Mutating a nanobody against a bacterial transposase domain protein

The target is a bacterial transposase IS200-like domain-containing protein, possibly just one domain of it.

Target sequence: MSAHSKLSTAWHHAPLHRLAEQGIYMVTAGTYQKTHFFRDPARLELLQRHLLDYAADFGWGLQVWAVFSNHYHFVAQSPADPKNLSKFLGKLHMKTAQAVNGLDGVGGRKVWHQFWDSHITFENSYWPRLRYVQENPVRHGLVKVATEYAWCSARWFERTAESSVRRKMESYKFDQLEVYDDF

Starting nanobody, numbered sequentially along the chain: EVQLLESGGGEVQPGGSLRLSCAASGFTLGSSVMSWYRQAPGKQREWVSTIYYSGKTYYAESVKGRFTISRDNAKNTLYLQMSSLRAEDTAVYYCAKYEAFTPSGNSPEVPVYWGQGTLVTVKP

Predicted complex (target, then binder):
């Protein structure tokens, strides 16, 4: 089964009430020394494809994502057992590092630095983080509007989320978030 | 409808220069991520250069220092200035615009709009 056949064609508005460890998480990861290992379109495509594939394989329901040459962000609904997050991201980082090192003809090079995750339990934390992830390509100066960036969820969100959901997200400020975002 | 039309190719001696153009319609070129690619005979299409909305540019190692990507937003046109040309630069050159990802079809990749290409031949 391909990654595209596993990804829902409908945007899912996940519940924000705290359920033990299950719930909505924001995840950010950065490359070692902020190096732009994924600097060309093929490498960005590789990173996005692996993110989508492994999120599906480990049961993480992506709501928004954006991948960049030296980092990524996503917000996702966890599976029932969110403890597999480290295994999910470990595989993602291992496979993408092997791929980019292979393309560069090197071995044993460290590609990823670390990841950060936060459990989102309140709407006032949730909506700004969705918006932050969606607007991040604009924040980085890559495109004028988010839906022009190919390696993110923005166009998918625009097409599948109800207008009330889009307006709700847009009503929140997001520029005051403390998120790792070195580009 | 997105359309891309490359021009400016031709024959050139080693060490020579050419400027390629890509006229765009159906979208605002200066608001998008734009790339040049090339395909030598018998080889896979390879990435050459990318320009982002902010004007930040990236180049393949094989062309860095010799090629310059740029654009004229008023003309909705992308350029590739090539200098110090070598025989290995002989290829059909394409400009590319990336379509935003959507979960549709059987393709695992982001769709790309291509132009028809323009041939650059660097004589031996």
């Amino acid at each position: 089964m391909s990654a595209h056949s596993k990804l829902s064609t409908a945007w899912h508005h996940a519940p924000l009430h705290r359920l033990a460890e299950q719930g909505i998480y924001m995840v950010t990861a950065g490359t070692y020394q902020k190096t732009h290992f994924f600097r060309d379109p093929a490498r960005l495509e590789l990173l996005q494809r692996h993110l989508l594939d492994y999120a599906a394989d480990f049961g993480w329901g992506l709501q928004v994502w954006a991948v960049f040459s030296n980092h990524y962000h996503f917000v996702a609904q966890s599976p029932a057992d969110p403890k597999n997050l480290s295994k999910f991201l470990g595989k993602l980082h291992m496979k993408t590092a092997q791929a980019v090192n292979g393309l560069d003809g090197v071995g044993g090079r460290k590609v990823w630095h670390q990841f950060w995750d936060s459990h989102i339990t309140f709407e006032n934390s949730y909506w700004p983080r969705l918006r932050y992830v969606q607007e991040n390509p604009v924040r980085h100066g890559l495109v004028k509007v988010a839906t022009e960036y190919a390696w993110c969820s923005a166009r998918w969100f625009e097409r599948t989320a109800e207008s009330s959901v889009r307006r709700k997200m847009e009503s929140y400020k997001f520029d005051q978030l403390e998120v790792y975002d070195d580009f | 409808e997105v359309q891309l039309l490359e021009s400016g190719g031709g024959e050139v001696q080693p060490g020579g220069s050419l400027r390629l153009s890509c006229a765009a319609s159906g979208f605002t070129l200066g608001s998008s991520v734009m790339s040049w690619y090339r395909q030598a005979p018998g080889k896979q299409r390879e990435w050459v250069s990318t320009i982002y909305y902010s004007g930040k540019t990236y180049y393949a190692e094989s062309v860095k220092g010799r090629f310059t990507i740029s654009r004229d937003n008023a003309k909705n046109t992308l350029y590739l200035q090539m200098s110090s040309l070598r025989a290995e630069d002989t290829a059909v050159y394409y400009c590319a615009k990336y379509e935003a990802f959507t979960p549709s079809g059987n393709s695992p990749e982001v769709p790309v709009y291509w132009g028809q290409g323009t041939l650059v031949t660097v004589k031996p």

All structures and binding effects here come from computation, not measurement.

Q: Would Y98→F make the binder better?

A: Probably not; it looks unchanged. Either ring at this CDR3 position rests against target P41 and W151, which suggests the tyrosine hydroxyl adds little. The starting design remains the baseline, the best design so far.

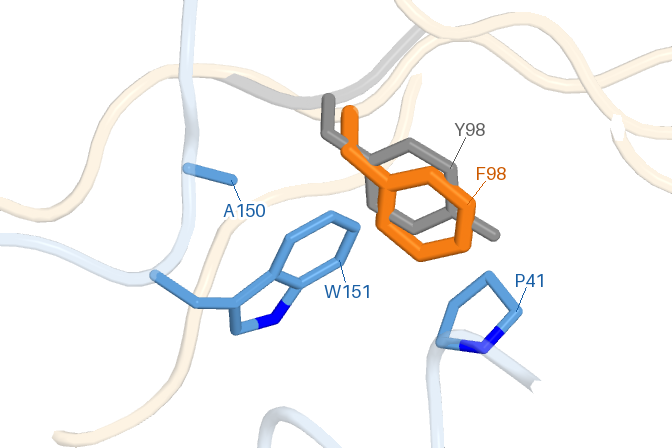
Y98→F beside target P41, A150 and W151, with the old side chain gray, the new one orange and target residues blue. Throughout, dashed lines are the polar contacts of just the one model drawn; the text follows the consensus of the predictions, so the two can differ.

Q: Assuming the S54→T variant were built, would it beat the baseline at binding the target?

A: Probably not; it is predicted to fall short. Threonine keeps this CDR2 serine's hydrogen bonds to the backbone of target G141. Elsewhere, binder K56 gains a hydrogen bond while CDR3 loses some packing, but these shifts don't clearly explain the decline.

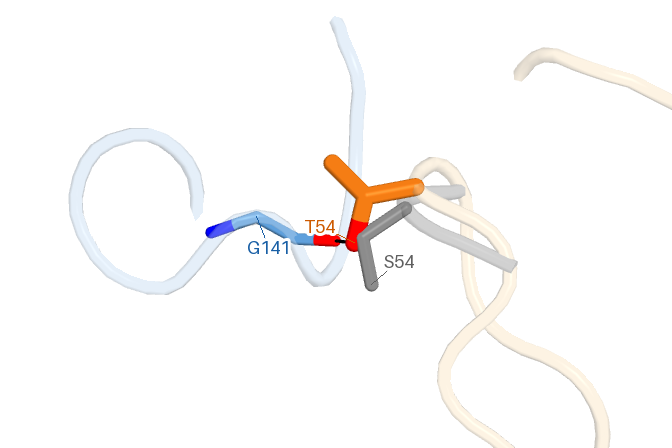
S54→T next to target G141.

Q: Judge the A100→R variant: does binding to the target drop?

A: Yes, predicted binding drops sharply. The small CDR3 alanine lies against target R155, and the variant cannot be placed reliably. A long, positive side chain beside another arginine plausibly brings both crowding and repulsion.

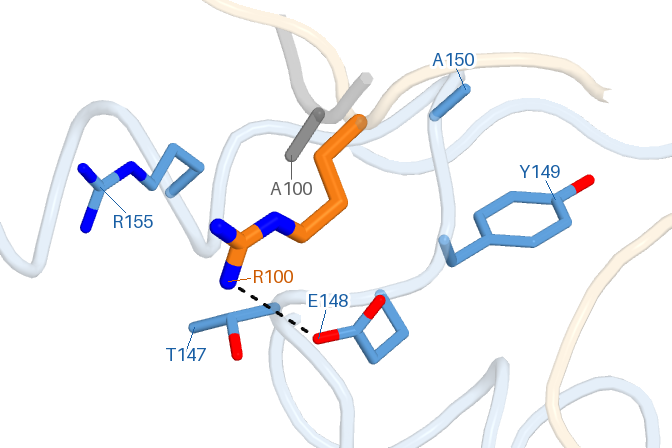
A100→R with target E148, A150 and R155.

Q: Would the T102→Y variant bind the target less well than the baseline?

A: No, it is expected to bind about as well. In CDR3, tyrosine keeps threonine's contacts with target R155 and R159 and adds W156 and T160. However, binder E99 loses its salt bridge to target R155, so gain and loss may cancel. The mutation is not kept.

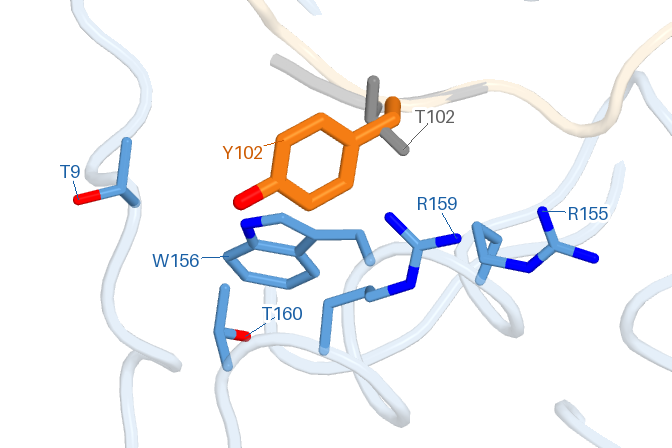
T102→Y among target R155, W156, R159 and T160.

Q: Would Y98→L improve the binder?

A: Probably not; it looks worse. With leucine replacing the ring that meets target P41 and W151, the binding position becomes uncertain. Since phenylalanine is tolerated, this patch seems to prefer a flat aromatic face to a branched hydrophobic group.

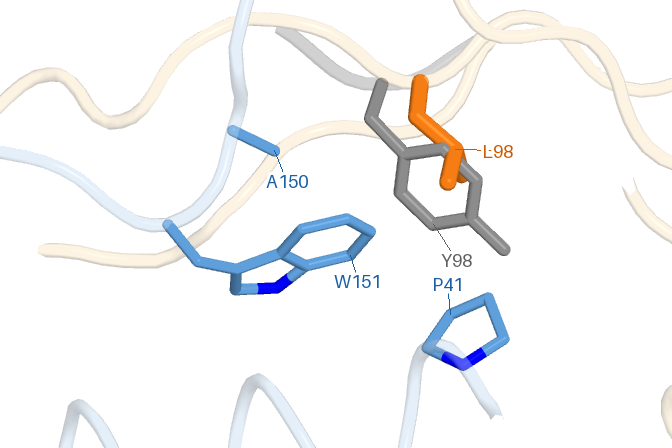
Y98→L near target P41, A150 and W151.

Q: If a variant with E109→T and V110→T were built, would it outdo the baseline?

A: Probably not; its computed binding is weaker. In the baseline, both CDR3 residues touch target E45, and binder V110 also meets target A150. The variant has no dependable placement. A hydroxyl may suit that spot less than valine's methyl, but the two mutations cannot be judged separately.

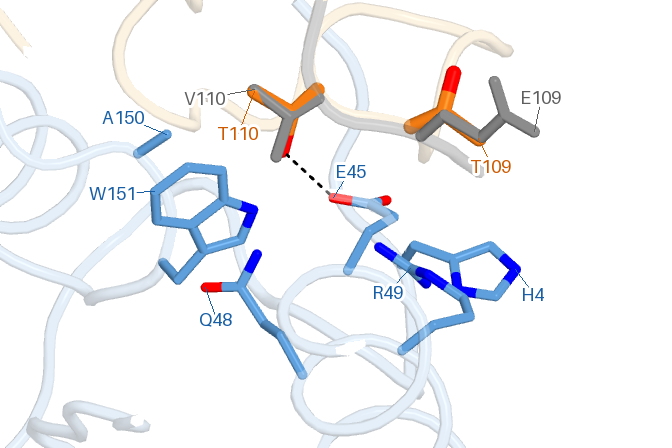
E109→T and V110→T with target E45, Q48, R49 and A150.

Q: Consider the S31→Q variant: does binding drop?

A: No, it holds steady in the prediction. Serine and glutamine both lean on target K144 from CDR1, and the longer side chain finds no new partner. Serine stays.

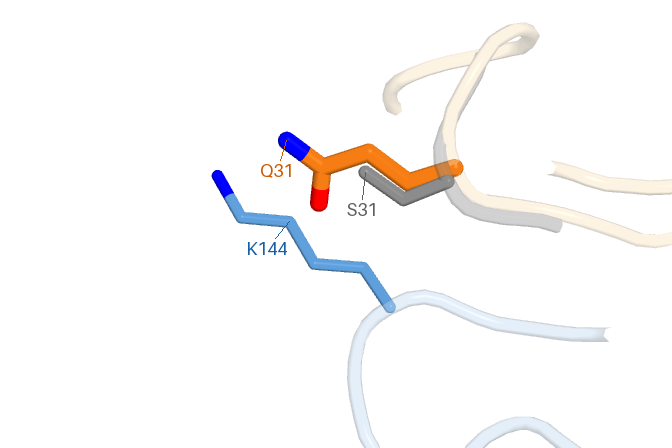
S31→Q beside target K144.

Q: Would a variant with K97→S and E99→V bind less well than the baseline?

A: Yes, it is predicted to bind far less well. Two CDR3 salt bridges are removed, from binder K97 to target E148 and from binder E99 to target R155, and no trustworthy bound arrangement emerges. Lost charge pairing is a reasonable explanation, though each mutation's share is unknown.

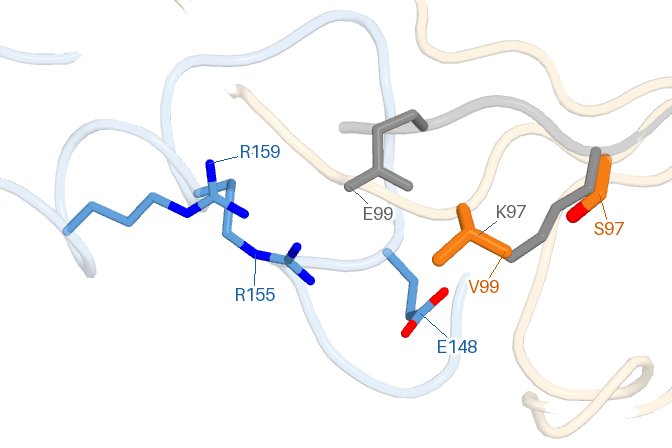
K97→S and E99→V, laid onto the earlier design's pose, with target E148, R155 and R159.

Q: Would S54→K make the binder better?

A: Probably, yes. Lysine gives up serine's side-chain hydrogen bond to target G141 but keeps the packing and the bond between backbones. The hydroxyl thus appears dispensable, although no new contact accounts for the gain. This variant becomes the baseline.

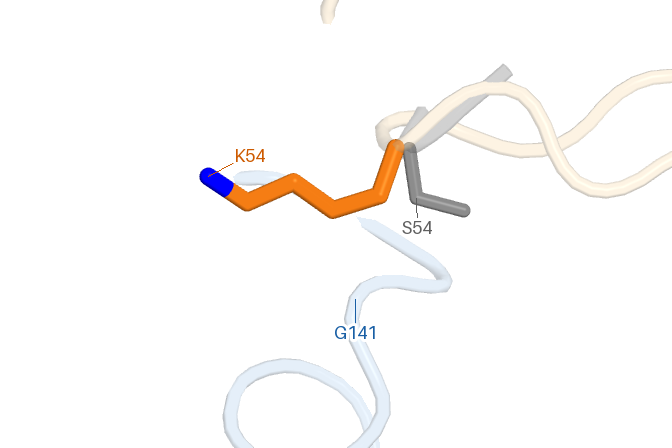
S54→K next to target G141.

Q: Assuming the F101→S variant were built, would it beat this baseline?

A: Probably not; it is expected to fall short. The CDR3 phenylalanine nestles among target Q48, L52 and W65, whereas serine only grazes target R155 and R159. Vacating that largely hydrophobic patch apparently costs more than a new salt bridge from binder E99 to target R159 returns.

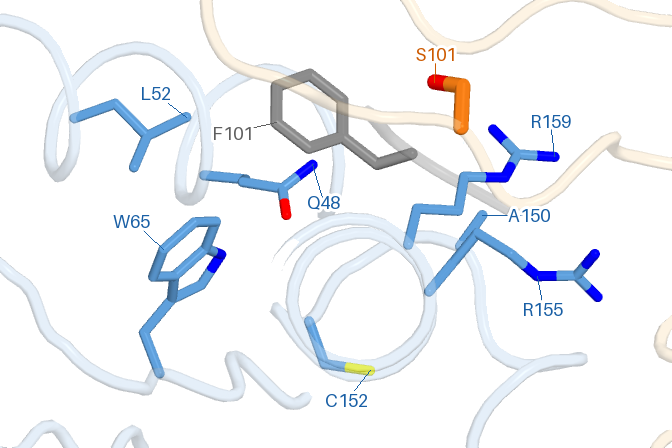
F101→S with target Q48, L52, W65, R155 and R159.

Q: Judge the E99→Y variant: does binding fall?

A: Yes, modelled binding falls steeply. Glutamate pairs with target R155, while tyrosine merely brushes target A150. A bulky, neutral ring seems a poor substitute for a negative charge beside this arginine.

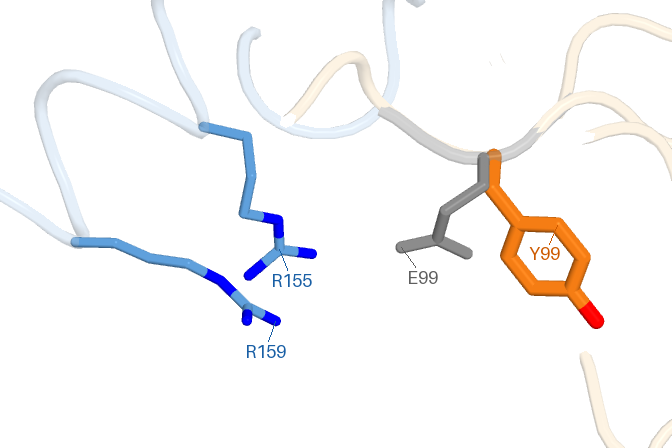
E99→Y near target R155 and R159.

Q: Would the P108→Y variant bind less well than the baseline?

A: No, it is predicted to bind better. The CDR3 proline hardly reaches target E45 and R49, but tyrosine lies against L52 and D53 on the target's helix. That added surface may outweigh the contact lost between binder V110 and target E45. Y108 joins K54 in the baseline.

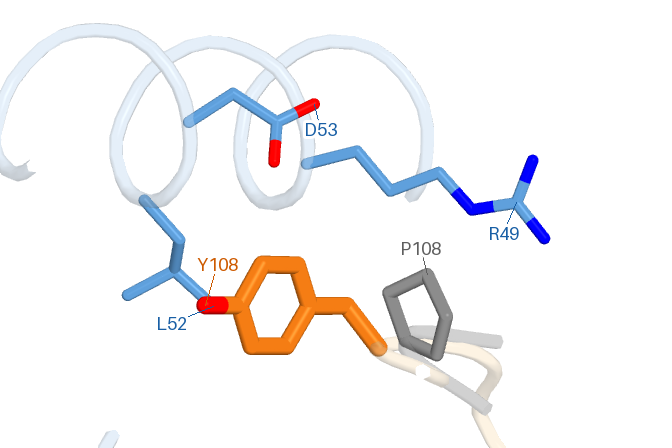
P108→Y beside target R49, L52 and D53.

Q: Would V110→I make for a better binder?

A: Probably, yes. Isoleucine keeps valine's backbone hydrogen bond to target E45 and its contact with target A150, and restores packing against E45. One extra carbon seems to fill the space more fully. I110 is carried forward.

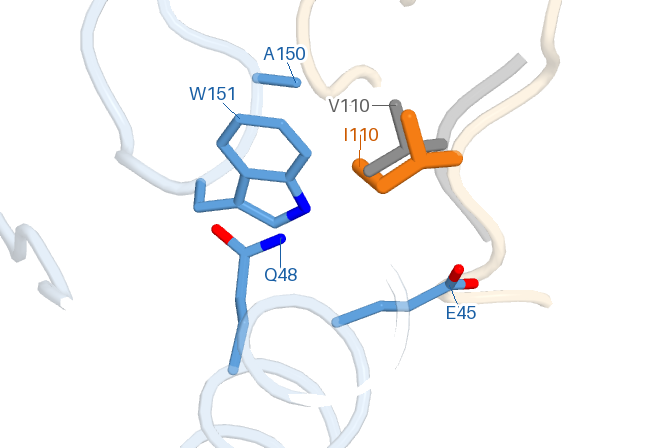
V110→I among target E45, Q48, A150 and W151.

Q: If a variant with K56→I and Y98→F were built, would it bind better than the baseline?

A: Most likely, yes, according to the prediction. In CDR2, lysine rests on target F183, while isoleucine only skims target H140, L142 and F183. Binder F98 keeps tyrosine's contacts. Elsewhere, binder F101 gains a backbone hydrogen bond with target A150, and binder T102 loses a hydrogen bond to target R159. Y98→F alone looks neutral, but in an earlier baseline, so neither mutation can take sole credit. Both are kept.

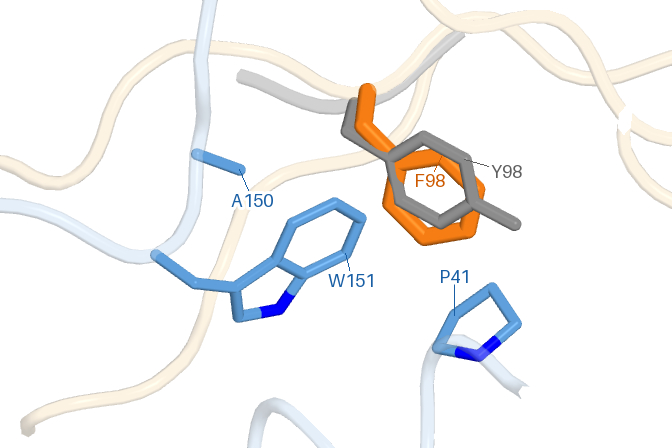
Y98→F with target P41, A150 and W151.

Q: Consider the I110→H variant: does binding drop?

A: Yes, computed binding drops. Isoleucine sits against target E45 and A150, whereas histidine hydrogen-bonds to target E45, Q48 and the A150 backbone. Binder E99 also regains its salt bridge to target R155, but binder Y108 loses contact with target L52. The new bonds may not repay the cost of taking polar groups out of water and disturbing nearby packing.

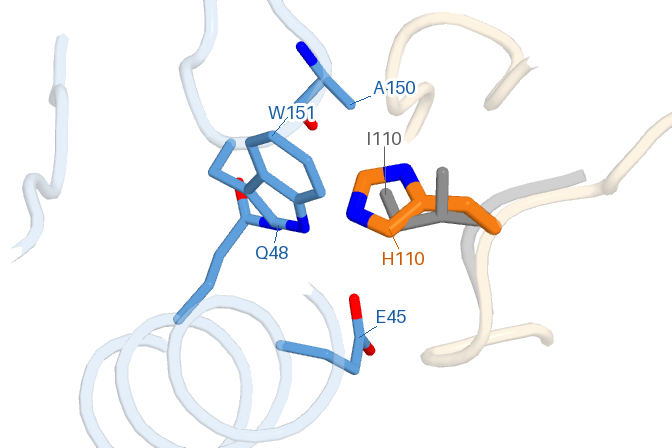
I110→H among target E45, Q48, A150 and W151.

Q: Would a variant with I56→Y and E99→W bind less well than the baseline?

A: Yes, it is expected to bind much less well. Tyrosine settles against target L142 and F183 more fully than isoleucine, while tryptophan only grazes target A150. Binder E99 itself has just faint contact with target A150 and R155 in this baseline, so contacts explain little. The result echoes E99→Y, although position 56 may contribute.

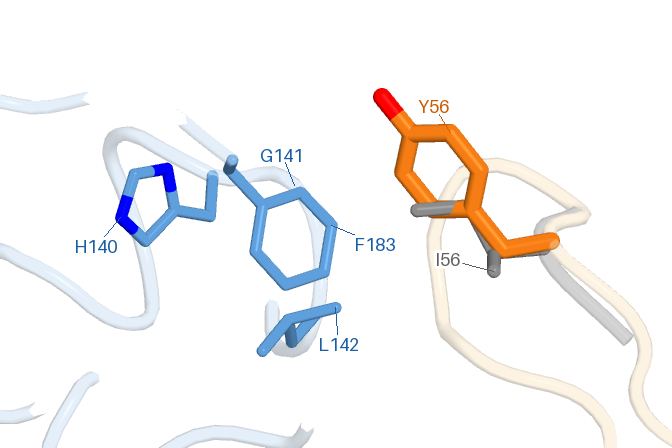
I56→Y near target H140, G141, L142 and F183.

Q: Would Y53→N make the binder better?

A: Probably not; it looks far worse. In CDR2, asparagine keeps the backbone hydrogen bond to target L142 and still touches target V143 and K144. But tyrosine's contact with target G141 goes, as does binder K54's backbone bond to that glycine. The ring may help hold the two loops together.

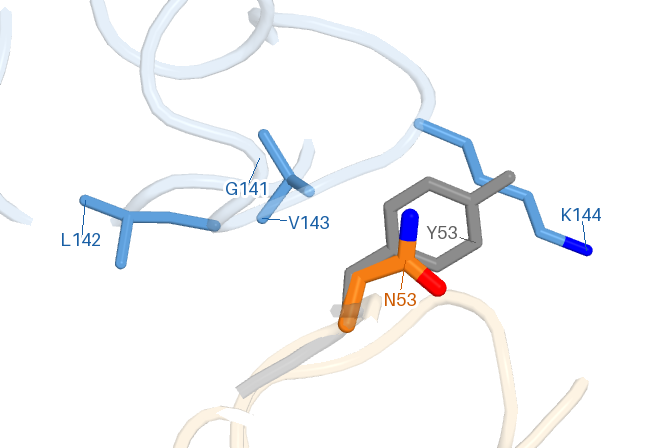
Y53→N along target G141, L142, V143 and K144.

The best design overall carries S54→K, K56→I, Y98→F, P108→Y and V110→I. It is predicted to bind far better than the starting nanobody, with a confidently modelled interface.

Final sequence: EVQLLESGGGEVQPGGSLRLSCAASGFTLGSSVMSWYRQAPGKQREWVSTIYYKGITYYAESVKGRFTISRDNAKNTLYLQMSSLRAEDTAVYYCAKFEAFTPSGNSYEIPVYWGQGTLVTVKP

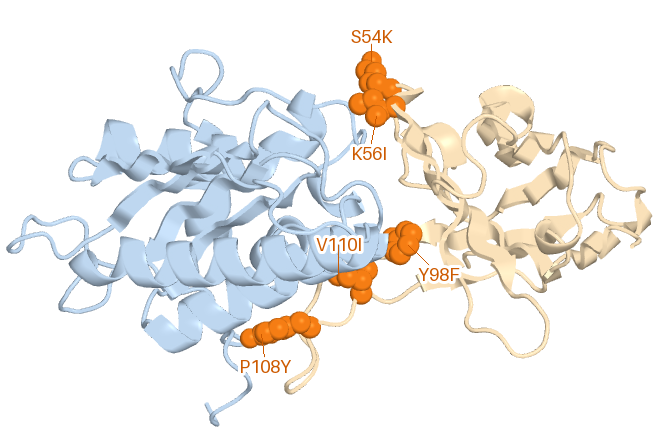
The whole final complex, with the target pale blue, the binder pale orange and side chains that differ from the start as orange spheres.

Against this target, the predictions favor aromatic rings at several binder positions: Y53 along the target's G141 to K144 loop, F or Y at 98 against target P41 and W151, F101 by target L52 and W65, and Y108 on the helix bearing target R49 and L52. Binder position 110 does best with nonpolar isoleucine, and position 54 with lysine, for reasons the contacts leave open.

They also favor keeping binder K97 opposite target E148, and an acidic E99 and a small A100 near target R155. The changes to avoid are arginine at binder position 100, a bulky ring at 99, and removing the rings at 53, 98 or 101. Polar replacements at 110 look unpromising too, even when they add hydrogen bonds.